The target is a DUF1918 domain-containing protein from Arthrobacter: MPSASTSPCRTNAPARRVRHISSIHRGDYVEARSGDHVYYRGEVRDTAPGLATLWLNDEESGMHTAVSTEDFTIWRTQR

The starting binder is a nanobody, numbered sequentially along its chain: QVQLVESGGGLVQAGGSLRLSCAASGFTFSIILSGWYRQAPGKQRELVAAIESDGKAQYGDSVKGRFTISRGNAKNTVYLQMNSLSVEDTAVYYCARVVKIRLPGGHPLSNVYWGQGTQVTVSS

The two are predicted to dock like this:
């Protein structure tokens, strides 16, 4: 395969479920989902794995939002 | 309706201590997490400490062992005890409360309420 095969038409990598937020770092891009619905999407600002919580800049609201992993599944994605 | 009032900031010499307080009122939803953030000039806001309703706490790496977050007996007040302060701790400190909101149909929603901030200045 050519190394540059279809860069303009290439889709972003699909979102991947993250089961342990200790693997999430500041600057990662994530979605917070409940069921099939994405409630929050944006760049991770902070995590507290021992508290099952992360904070992100939500793209839709522009707000610094906290997300409990007890209520949401977290999916790593790209911008 | 919802209010967060920080107090206890000010000017302190390096090596000194301060205790910040954050009083909450007007909340009708469950507060699941309380915390302190800080923002120094030219920097992004960063988590300093957070505490759950059951007392479990987590700290930013730069403050572990020096700062302690705690809750008051009335549950409406959260404290940050800051010891061994250095000039790098100079910042505006913000109280934050994370609440659960139940939408119609039982869908969860998390929301964060922020205080106005209190200035902490550490002189050398």
């Amino acid at each position: 395969m050519p190394s540059a095969s279809t860069s303009p038409c290439r889709t972003n990598a699909p979102a991947r479920r993250v089961r342990h937020i200790s693997s999430i770092h500041r600057g990662d891009y994530v979605e917070a989902r409940s069921g099939d619905h994405v409630y929050y999407r944006g760049e991770v600002r902070d995590t507290a794995p021992g508290l099952a919580t992360l904070w992100l800049n939500d793209e839709e609201s522009g707000m610094h939002t906290a997300v409990s992993t007890e209520d949401f599944t977290i999916w790593r994605t790209q911008r | 309706q919802v209010q967060l009032v920080e107090s206890g900031g000010g000017l302190v010499q390096a090596g000194g201590s301060l205790r910040l307080s954050c009083a909450a009122s007007g909340f009708t939803f469950s507060i699941i997490l309380s915390g302190w953030y800080r923002q120094a000039p030219g920097k992004q806001r960063e988590l300093v400490a957070a505490i759950e309703s059951d007392g479990k706490a987590q700290y930013g790496d730069s403050v572990k062992g020096r700062f302690t977050i705690s809750r008051g007996n009335a549950k409406n007040t959260v404290y940050l005890q800051m010891n061994s302060l250095s000039v790098e701790d100079t910042a505006v400190y913000y109280c934050a409360r994370v609440v659960k909101i139940r939408l119609p149909g039982g869908h969860p929603l998390s929301n964060v309420y922020w205080g106005q901030g209190t200035q902490v200045t550490v002189s050398s």

All structures and outcomes described here are computed predictions, and none has been confirmed by experiment.

The effect of p.His107Trp, in CDR3, is to reduce predicted target engagement relative to the reference, the best design so far and at this point the starting one. His107 lies against target Tyr39 and hydrogen bonds to it, whereas the mutant cannot be placed on the target with confidence. The larger indole may be unable to reproduce the histidine's fit.

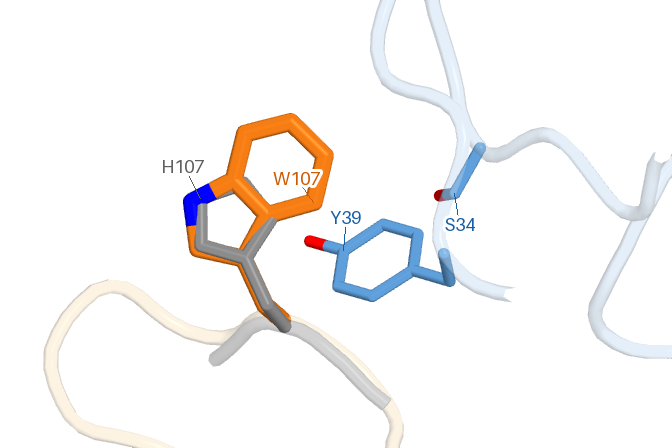
The p.His107Trp swap beside target Ser34 and Tyr39, with the old side chain in gray, the new one in orange and target residues in blue. Here and below, any dashes link polar atoms that lie close in one sampled model; the discussion ignores those that don't recur across predictions.

Mutant p.Ser110Leu, also in CDR3, shows a loss in predicted affinity. Ser110 hydrogen bonds through its backbone to target Tyr40, and with leucine the complex becomes uncertain. Leucine has the same backbone groups, so that bond alone does not explain the loss.

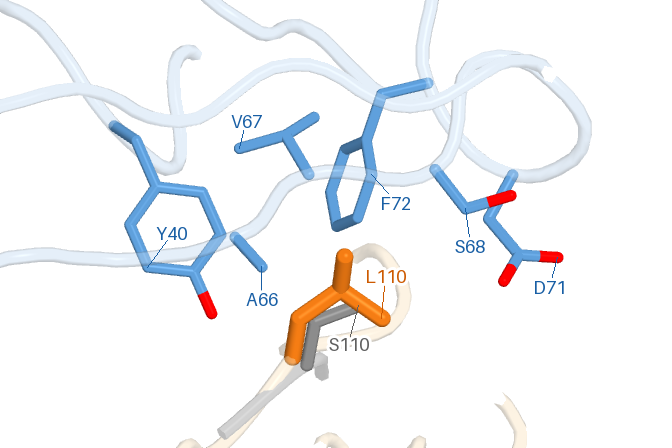
The p.Ser110Leu mutant laid onto the reference pose, near target Tyr40, Ala66 and Phe72.

With p.Lys100Asn in CDR3, modelled binding suffers. Lys100 forms a salt bridge with target Asp71, while the mutant has no reliable binding position. Asparagine is shorter and uncharged, so the loss probably reflects removal of the charge pair.

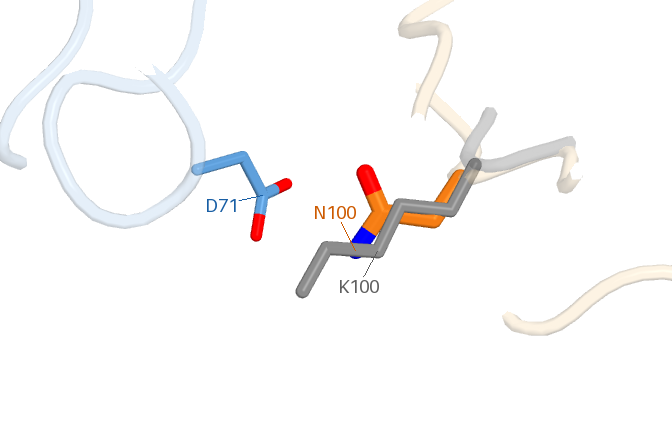
The p.Lys100Asn swap beside target Asp71.

The CDR3 swap p.Val112Glu improves predicted engagement and is carried forward in a new reference. Valine rests against target Thr65 and Ala66. Glutamate keeps the Ala66 contact and adds hydrogen bonds to target Trp55 and His64. Both rings carry nitrogen atoms that can donate to a carboxylate, which suggests that glutamate satisfies polar groups that valine cannot.

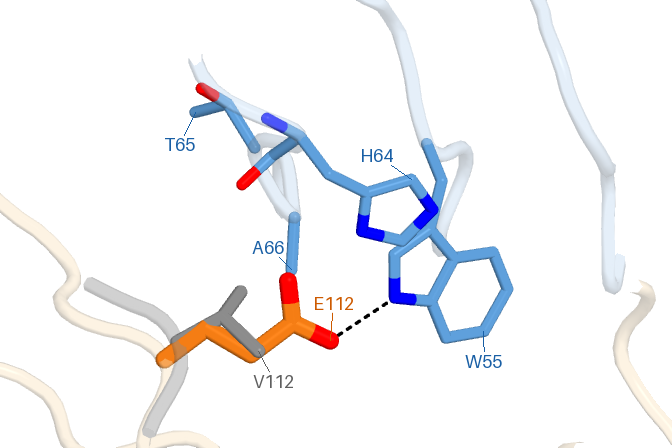
The p.Val112Glu swap among target Trp55, His64, Thr65 and Ala66.

Mutant p.Gln58Asp, in CDR2, shows a large gain in predicted affinity and becomes the reference. Like glutamine, aspartate touches target Ala48 and Leu51 and hydrogen bonds to the backbone of target Gly50. The differences lie elsewhere. The backbone of binder Arg45 gains a hydrogen bond to target Arg45, and His107 trades its bond to target Tyr39 for one to the backbone of target Asp71. His107 also takes over from binder Pro108 in contacting target Phe72, while binder Leu33 leaves target Thr53. A shorter side chain may let the nanobody seat better, but the local contacts do not explain so large a gain.

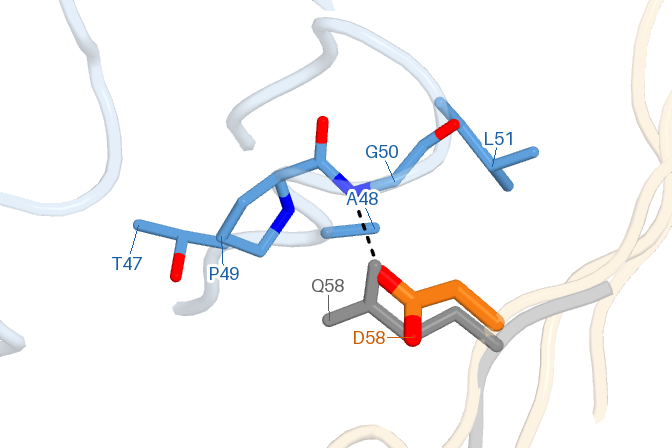
The p.Gln58Asp swap beside target Ala48, Gly50 and Leu51.

As for p.Lys56Gly in CDR2, computed binding suffers greatly. Lys56 lies along target Leu51, and without its side chain no dependable complex emerges. Glycine removes the lysine's contact surface and charge and makes the backbone more flexible, and any of these changes could contribute.

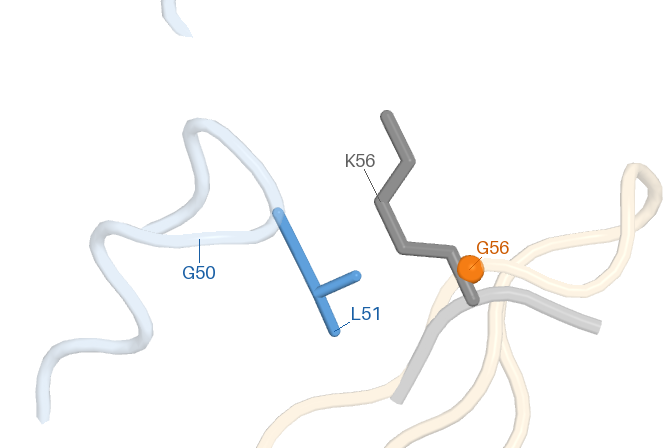
The p.Lys56Gly swap near target Gly50 and Leu51.

The effect of p.Ala50Leu, in CDR2, is a sharp reduction in predicted engagement. Ala50 only grazes target Leu51 and Trp55, which might suggest room for a larger hydrophobic group. Yet the leucine mutant has no convincing placement, so the space is probably too tight for it.

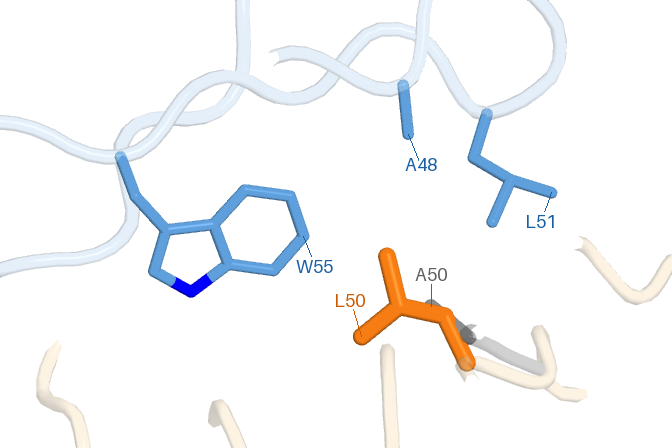
The p.Ala50Leu swap with target Ala48, Leu51 and Trp55.

Mutant p.Asn111Pro, in CDR3, shows a large loss in predicted affinity. Neither residue makes a consistent contact with the target, but hydrogen bonds disappear elsewhere: from binder Arg45 to target Arg45, and from binder His107 and Ser110 to the backbones of target Asp71 and Ala66, respectively. Proline restricts the backbone and lacks an amide hydrogen, so it may distort the loop that positions its neighbours.

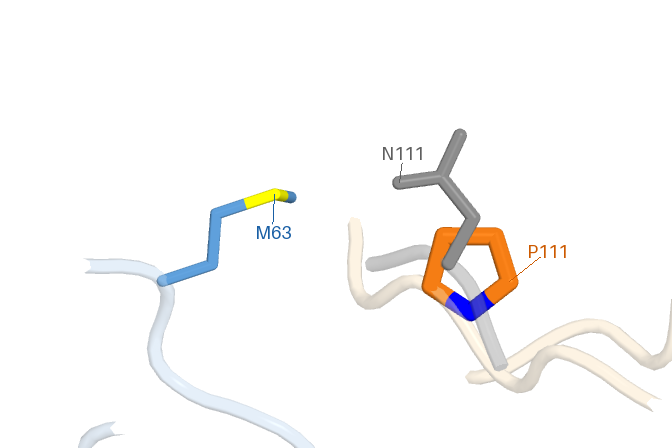
The p.Asn111Pro swap with target Met63.

With p.Asp58Arg in CDR2, modelled binding suffers severely. Aspartate fits against target Ala48 and Leu51 and bonds to the Gly50 backbone, whereas arginine leaves the binding position unresolved. Since neutral glutamine also makes these contacts, a negative charge seems unnecessary for them, and arginine's length or positive charge is the likelier obstacle.

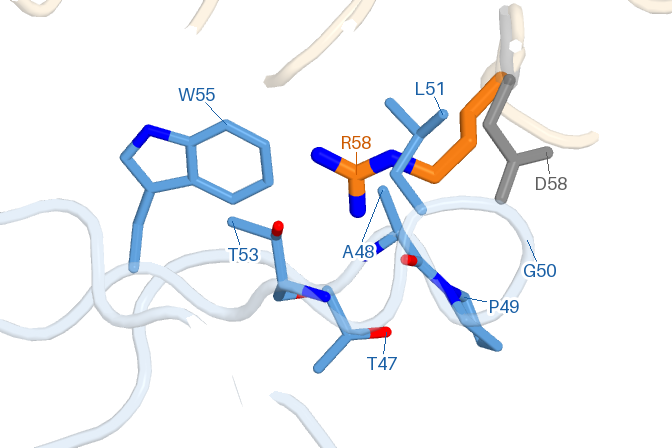
The p.Asp58Arg mutant laid onto the reference pose, near target Ala48, Gly50 and Leu51.

The CDR2 swap p.Lys56Met greatly reduces predicted engagement. Methionine keeps the contact that lysine makes with target Leu51, but binder Arg45, His107 and Ser110 lose the same hydrogen bonds as in the Pro111 mutant. A hydrophobic chain of similar length thus appears insufficient. The lysine's charged tip may matter, although it has no evident partner on the target.

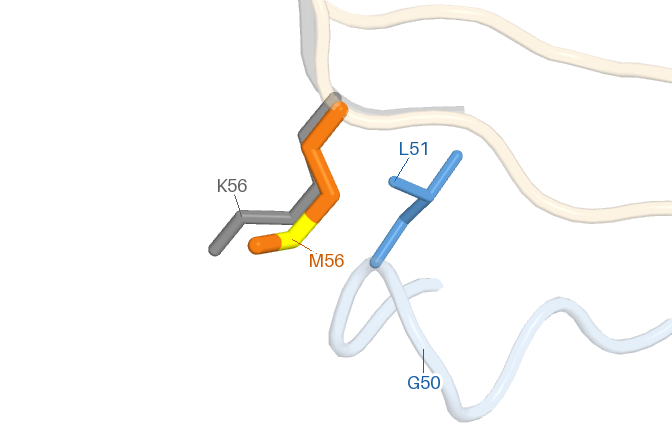
The p.Lys56Met swap near target Gly50 and Leu51.

Mutant p.Lys100Arg, a conservative swap in CDR3, shows a loss in predicted affinity. Arginine keeps the salt bridge to target Asp71 and adds another to target Glu70. However, binder His107 and Pro108 revert to their starting contacts with target Tyr39 and Phe72, His107 leaves target Asp71 and Phe72, and binder Arg45 loses its backbone hydrogen bond. The added charge pair may come at the cost of a less favorable loop position.

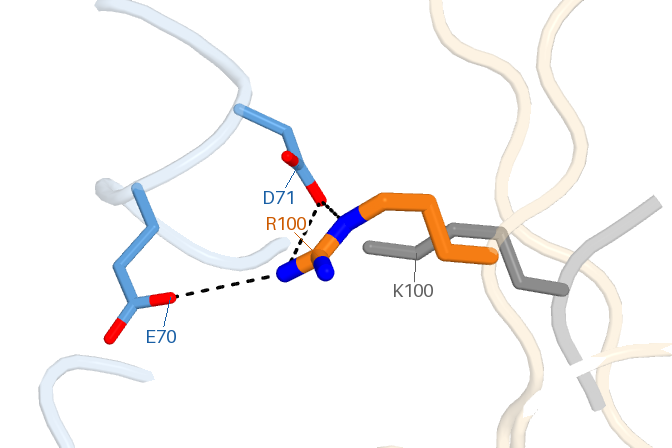
The p.Lys100Arg swap beside target Glu70 and Asp71.

In the case of p.His107Pro in CDR3, computed binding improves, and Pro107 joins Asp58 and Glu112 in the reference. Proline gives up the hydrogen bond to the backbone of target Asp71, but retains target Tyr39 and Phe72 and adds target Ser34. Binder Pro108 now touches Asp71, while binder Arg45 loses its backbone bond, so neither lost bond appears essential. Proline rings sit well against aromatic faces, and consecutive prolines may also stiffen the loop in a suitable shape.

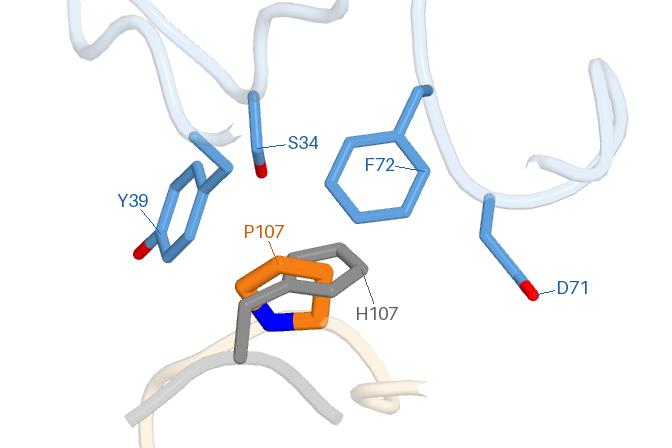
The p.His107Pro swap among target Ser34, Tyr39, Asp71 and Phe72.

The CDR3 swap p.Ser110Phe leaves predicted engagement comparable to that of the reference and is not retained. In the reference, serine hydrogen bonds to the backbone of target Ala66; phenylalanine instead lies against target Phe72. Contacts of binder Tyr37 with target His64 and of binder Ala50 with target Trp55 also lapse, and the aromatic pairing may roughly offset these losses. Leucine fares worse here, though in a different background, so size alone is unlikely to be decisive.

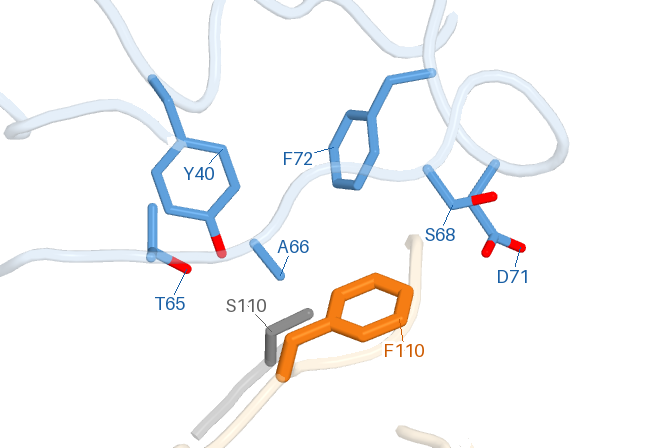
The p.Ser110Phe swap near target Tyr40, Ala66 and Phe72.

Mutant p.Glu112Met, in CDR3, shows a loss in predicted affinity. Glutamate in the current reference touches target His64 and Thr65 and hydrogen bonds to His64 and the target's Ala66 backbone. Methionine contacts target Trp55, His64 and Thr65 without those bonds, and binder Tyr37 shifts its packing from His64 to Trp55. As with valine, nonpolar contact seems a poor substitute for the carboxylate.

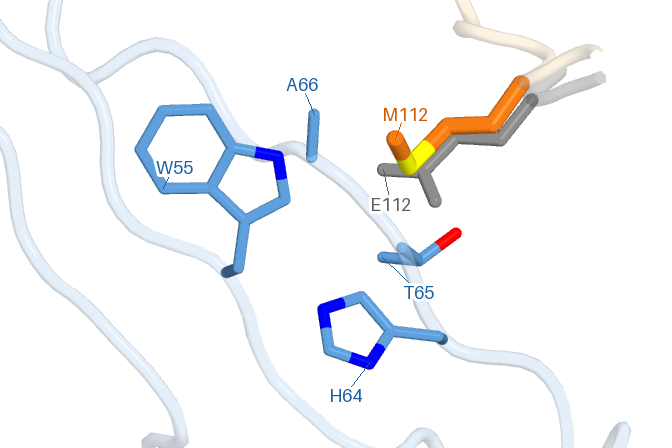
The p.Glu112Met swap among target Trp55, His64, Thr65 and Ala66.

With p.Pro107Phe in CDR3, modelled binding suffers. Where proline meets target Ser34, Tyr39 and Phe72, phenylalanine reaches only Tyr39. Binder Ala50 also parts from target Trp55, and Glu112 loses its bond to the backbone of target Ala66. Together with the tryptophan mutant, this suggests that the patch suits a compact ring better than a large aromatic one.

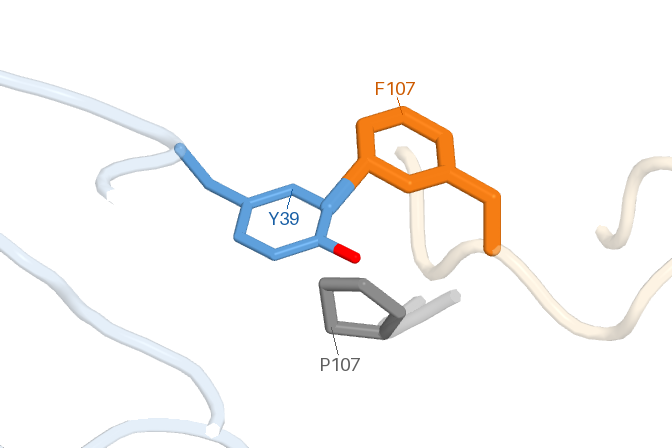
The p.Pro107Phe swap beside target Tyr39, with the reference binder laid onto the mutant's pose.

The effect of p.Lys56Phe, in CDR2, is a large reduction in predicted engagement. The flexible lysine rests on target Leu51, whereas the rigid phenyl ring scarcely reaches it. Poorer packing may contribute, but glycine, methionine and phenylalanine all lack the positive charge, which makes its loss a plausible common cause.

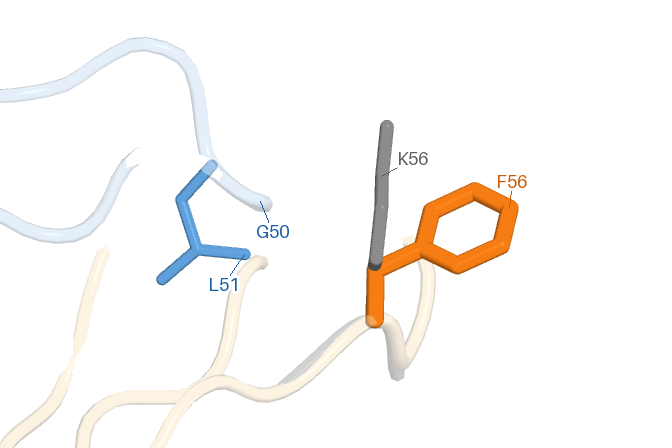
The p.Lys56Phe swap near target Gly50 and Leu51.

Mutant p.Glu112His, in CDR3, loses predicted affinity. Histidine hydrogen bonds to target Trp55 and touches both Trp55 and His64, but lacks glutamate's bonds to target His64 and the Ala66 backbone. Binder Tyr37 and Ala50 lose their packing against His64 and Trp55, respectively, and a new salt bridge from binder Glu46 to target Arg26 does not make up the difference. The site appears to prefer glutamate's reach and acceptor oxygens over polarity in general.

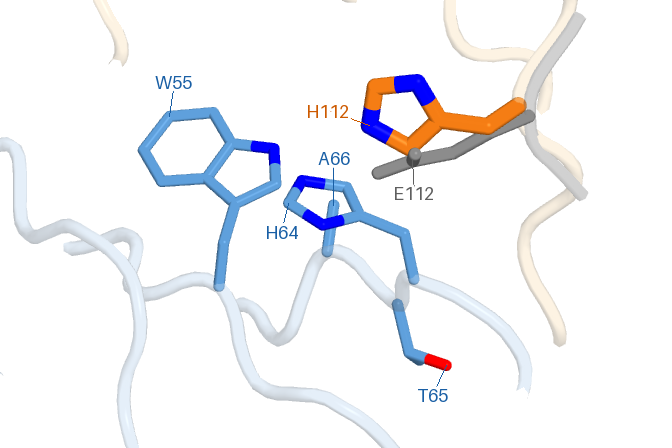
The p.Glu112His swap among target Trp55, His64, Thr65 and Ala66.

As for p.Ala50Pro in CDR2, computed binding suffers heavily. The alanine methyl group sits against target Trp55 in the reference, while the proline mutant yields no trustworthy complex. Proline may disturb the local backbone or, as proposed for leucine, crowd a close contact.

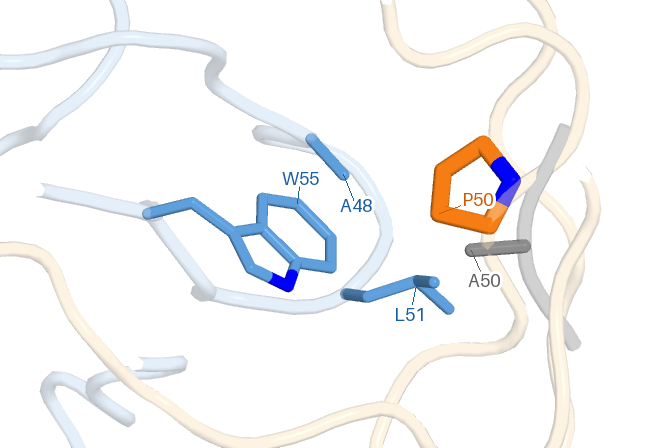
The p.Ala50Pro mutant laid onto the reference pose, with target Ala48, Leu51 and Trp55.

The CDR2 swap p.Ala57Leu strongly reduces predicted engagement. Ala57 makes only marginal contact with target Leu51, and with leucine the nanobody's placement becomes doubtful. So slight a contact explains little, although added bulk could displace the flanking binder residues Lys56 and Asp58.

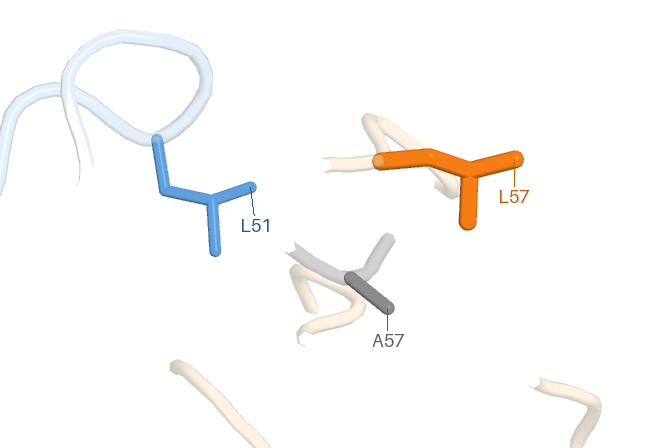
The p.Ala57Leu swap near target Leu51.

The best design of the series combines p.Gln58Asp, p.His107Pro and p.Val112Glu. Its interface is modelled with confidence, and it is predicted to bind far better than the starting nanobody.

Its sequence is: QVQLVESGGGLVQAGGSLRLSCAASGFTFSIILSGWYRQAPGKQRELVAAIESDGKADYGDSVKGRFTISRGNAKNTVYLQMNSLSVEDTAVYYCARVVKIRLPGGPPLSNEYWGQGTQVTVSS

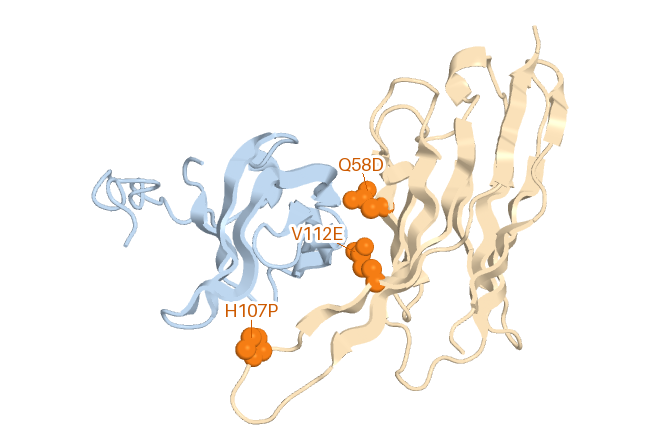
The whole final complex, with the target in pale blue, the binder in pale orange and the side chains of binder Asp58, Pro107 and Glu112 as orange spheres.

Taken together, the predictions favor a binder that engages three regions of this target. At target Ala48, Gly50 and Leu51, they favor a short aspartate at binder position 58, the source of the largest gain, along with lysine at 56 and small alanines at 50 and 57. Around target Trp55, His64, Thr65 and Ala66, they favor a hydrogen-bonding glutamate at 112 over valine, methionine or histidine. Binder Leu33, Tyr37, Leu47, Val98 and Trp114 also contact this surface, although no mutant tests them. At target Ser34, Tyr39, Asp71 and Phe72, they favor a compact proline at 107 against the aromatic rings and a lysine at 100 paired with the aspartate. Position 110 accepts serine or phenylalanine about equally.

The predictions disfavor added bulk at binder positions 50 and 57, arginine at 58, large aromatic rings at 107, proline at 50 or 111, and every tested replacement of Lys56 or Lys100. They also caution against judging a swap by one new contact, since an additional salt bridge can accompany weaker predicted binding when contacts elsewhere are lost.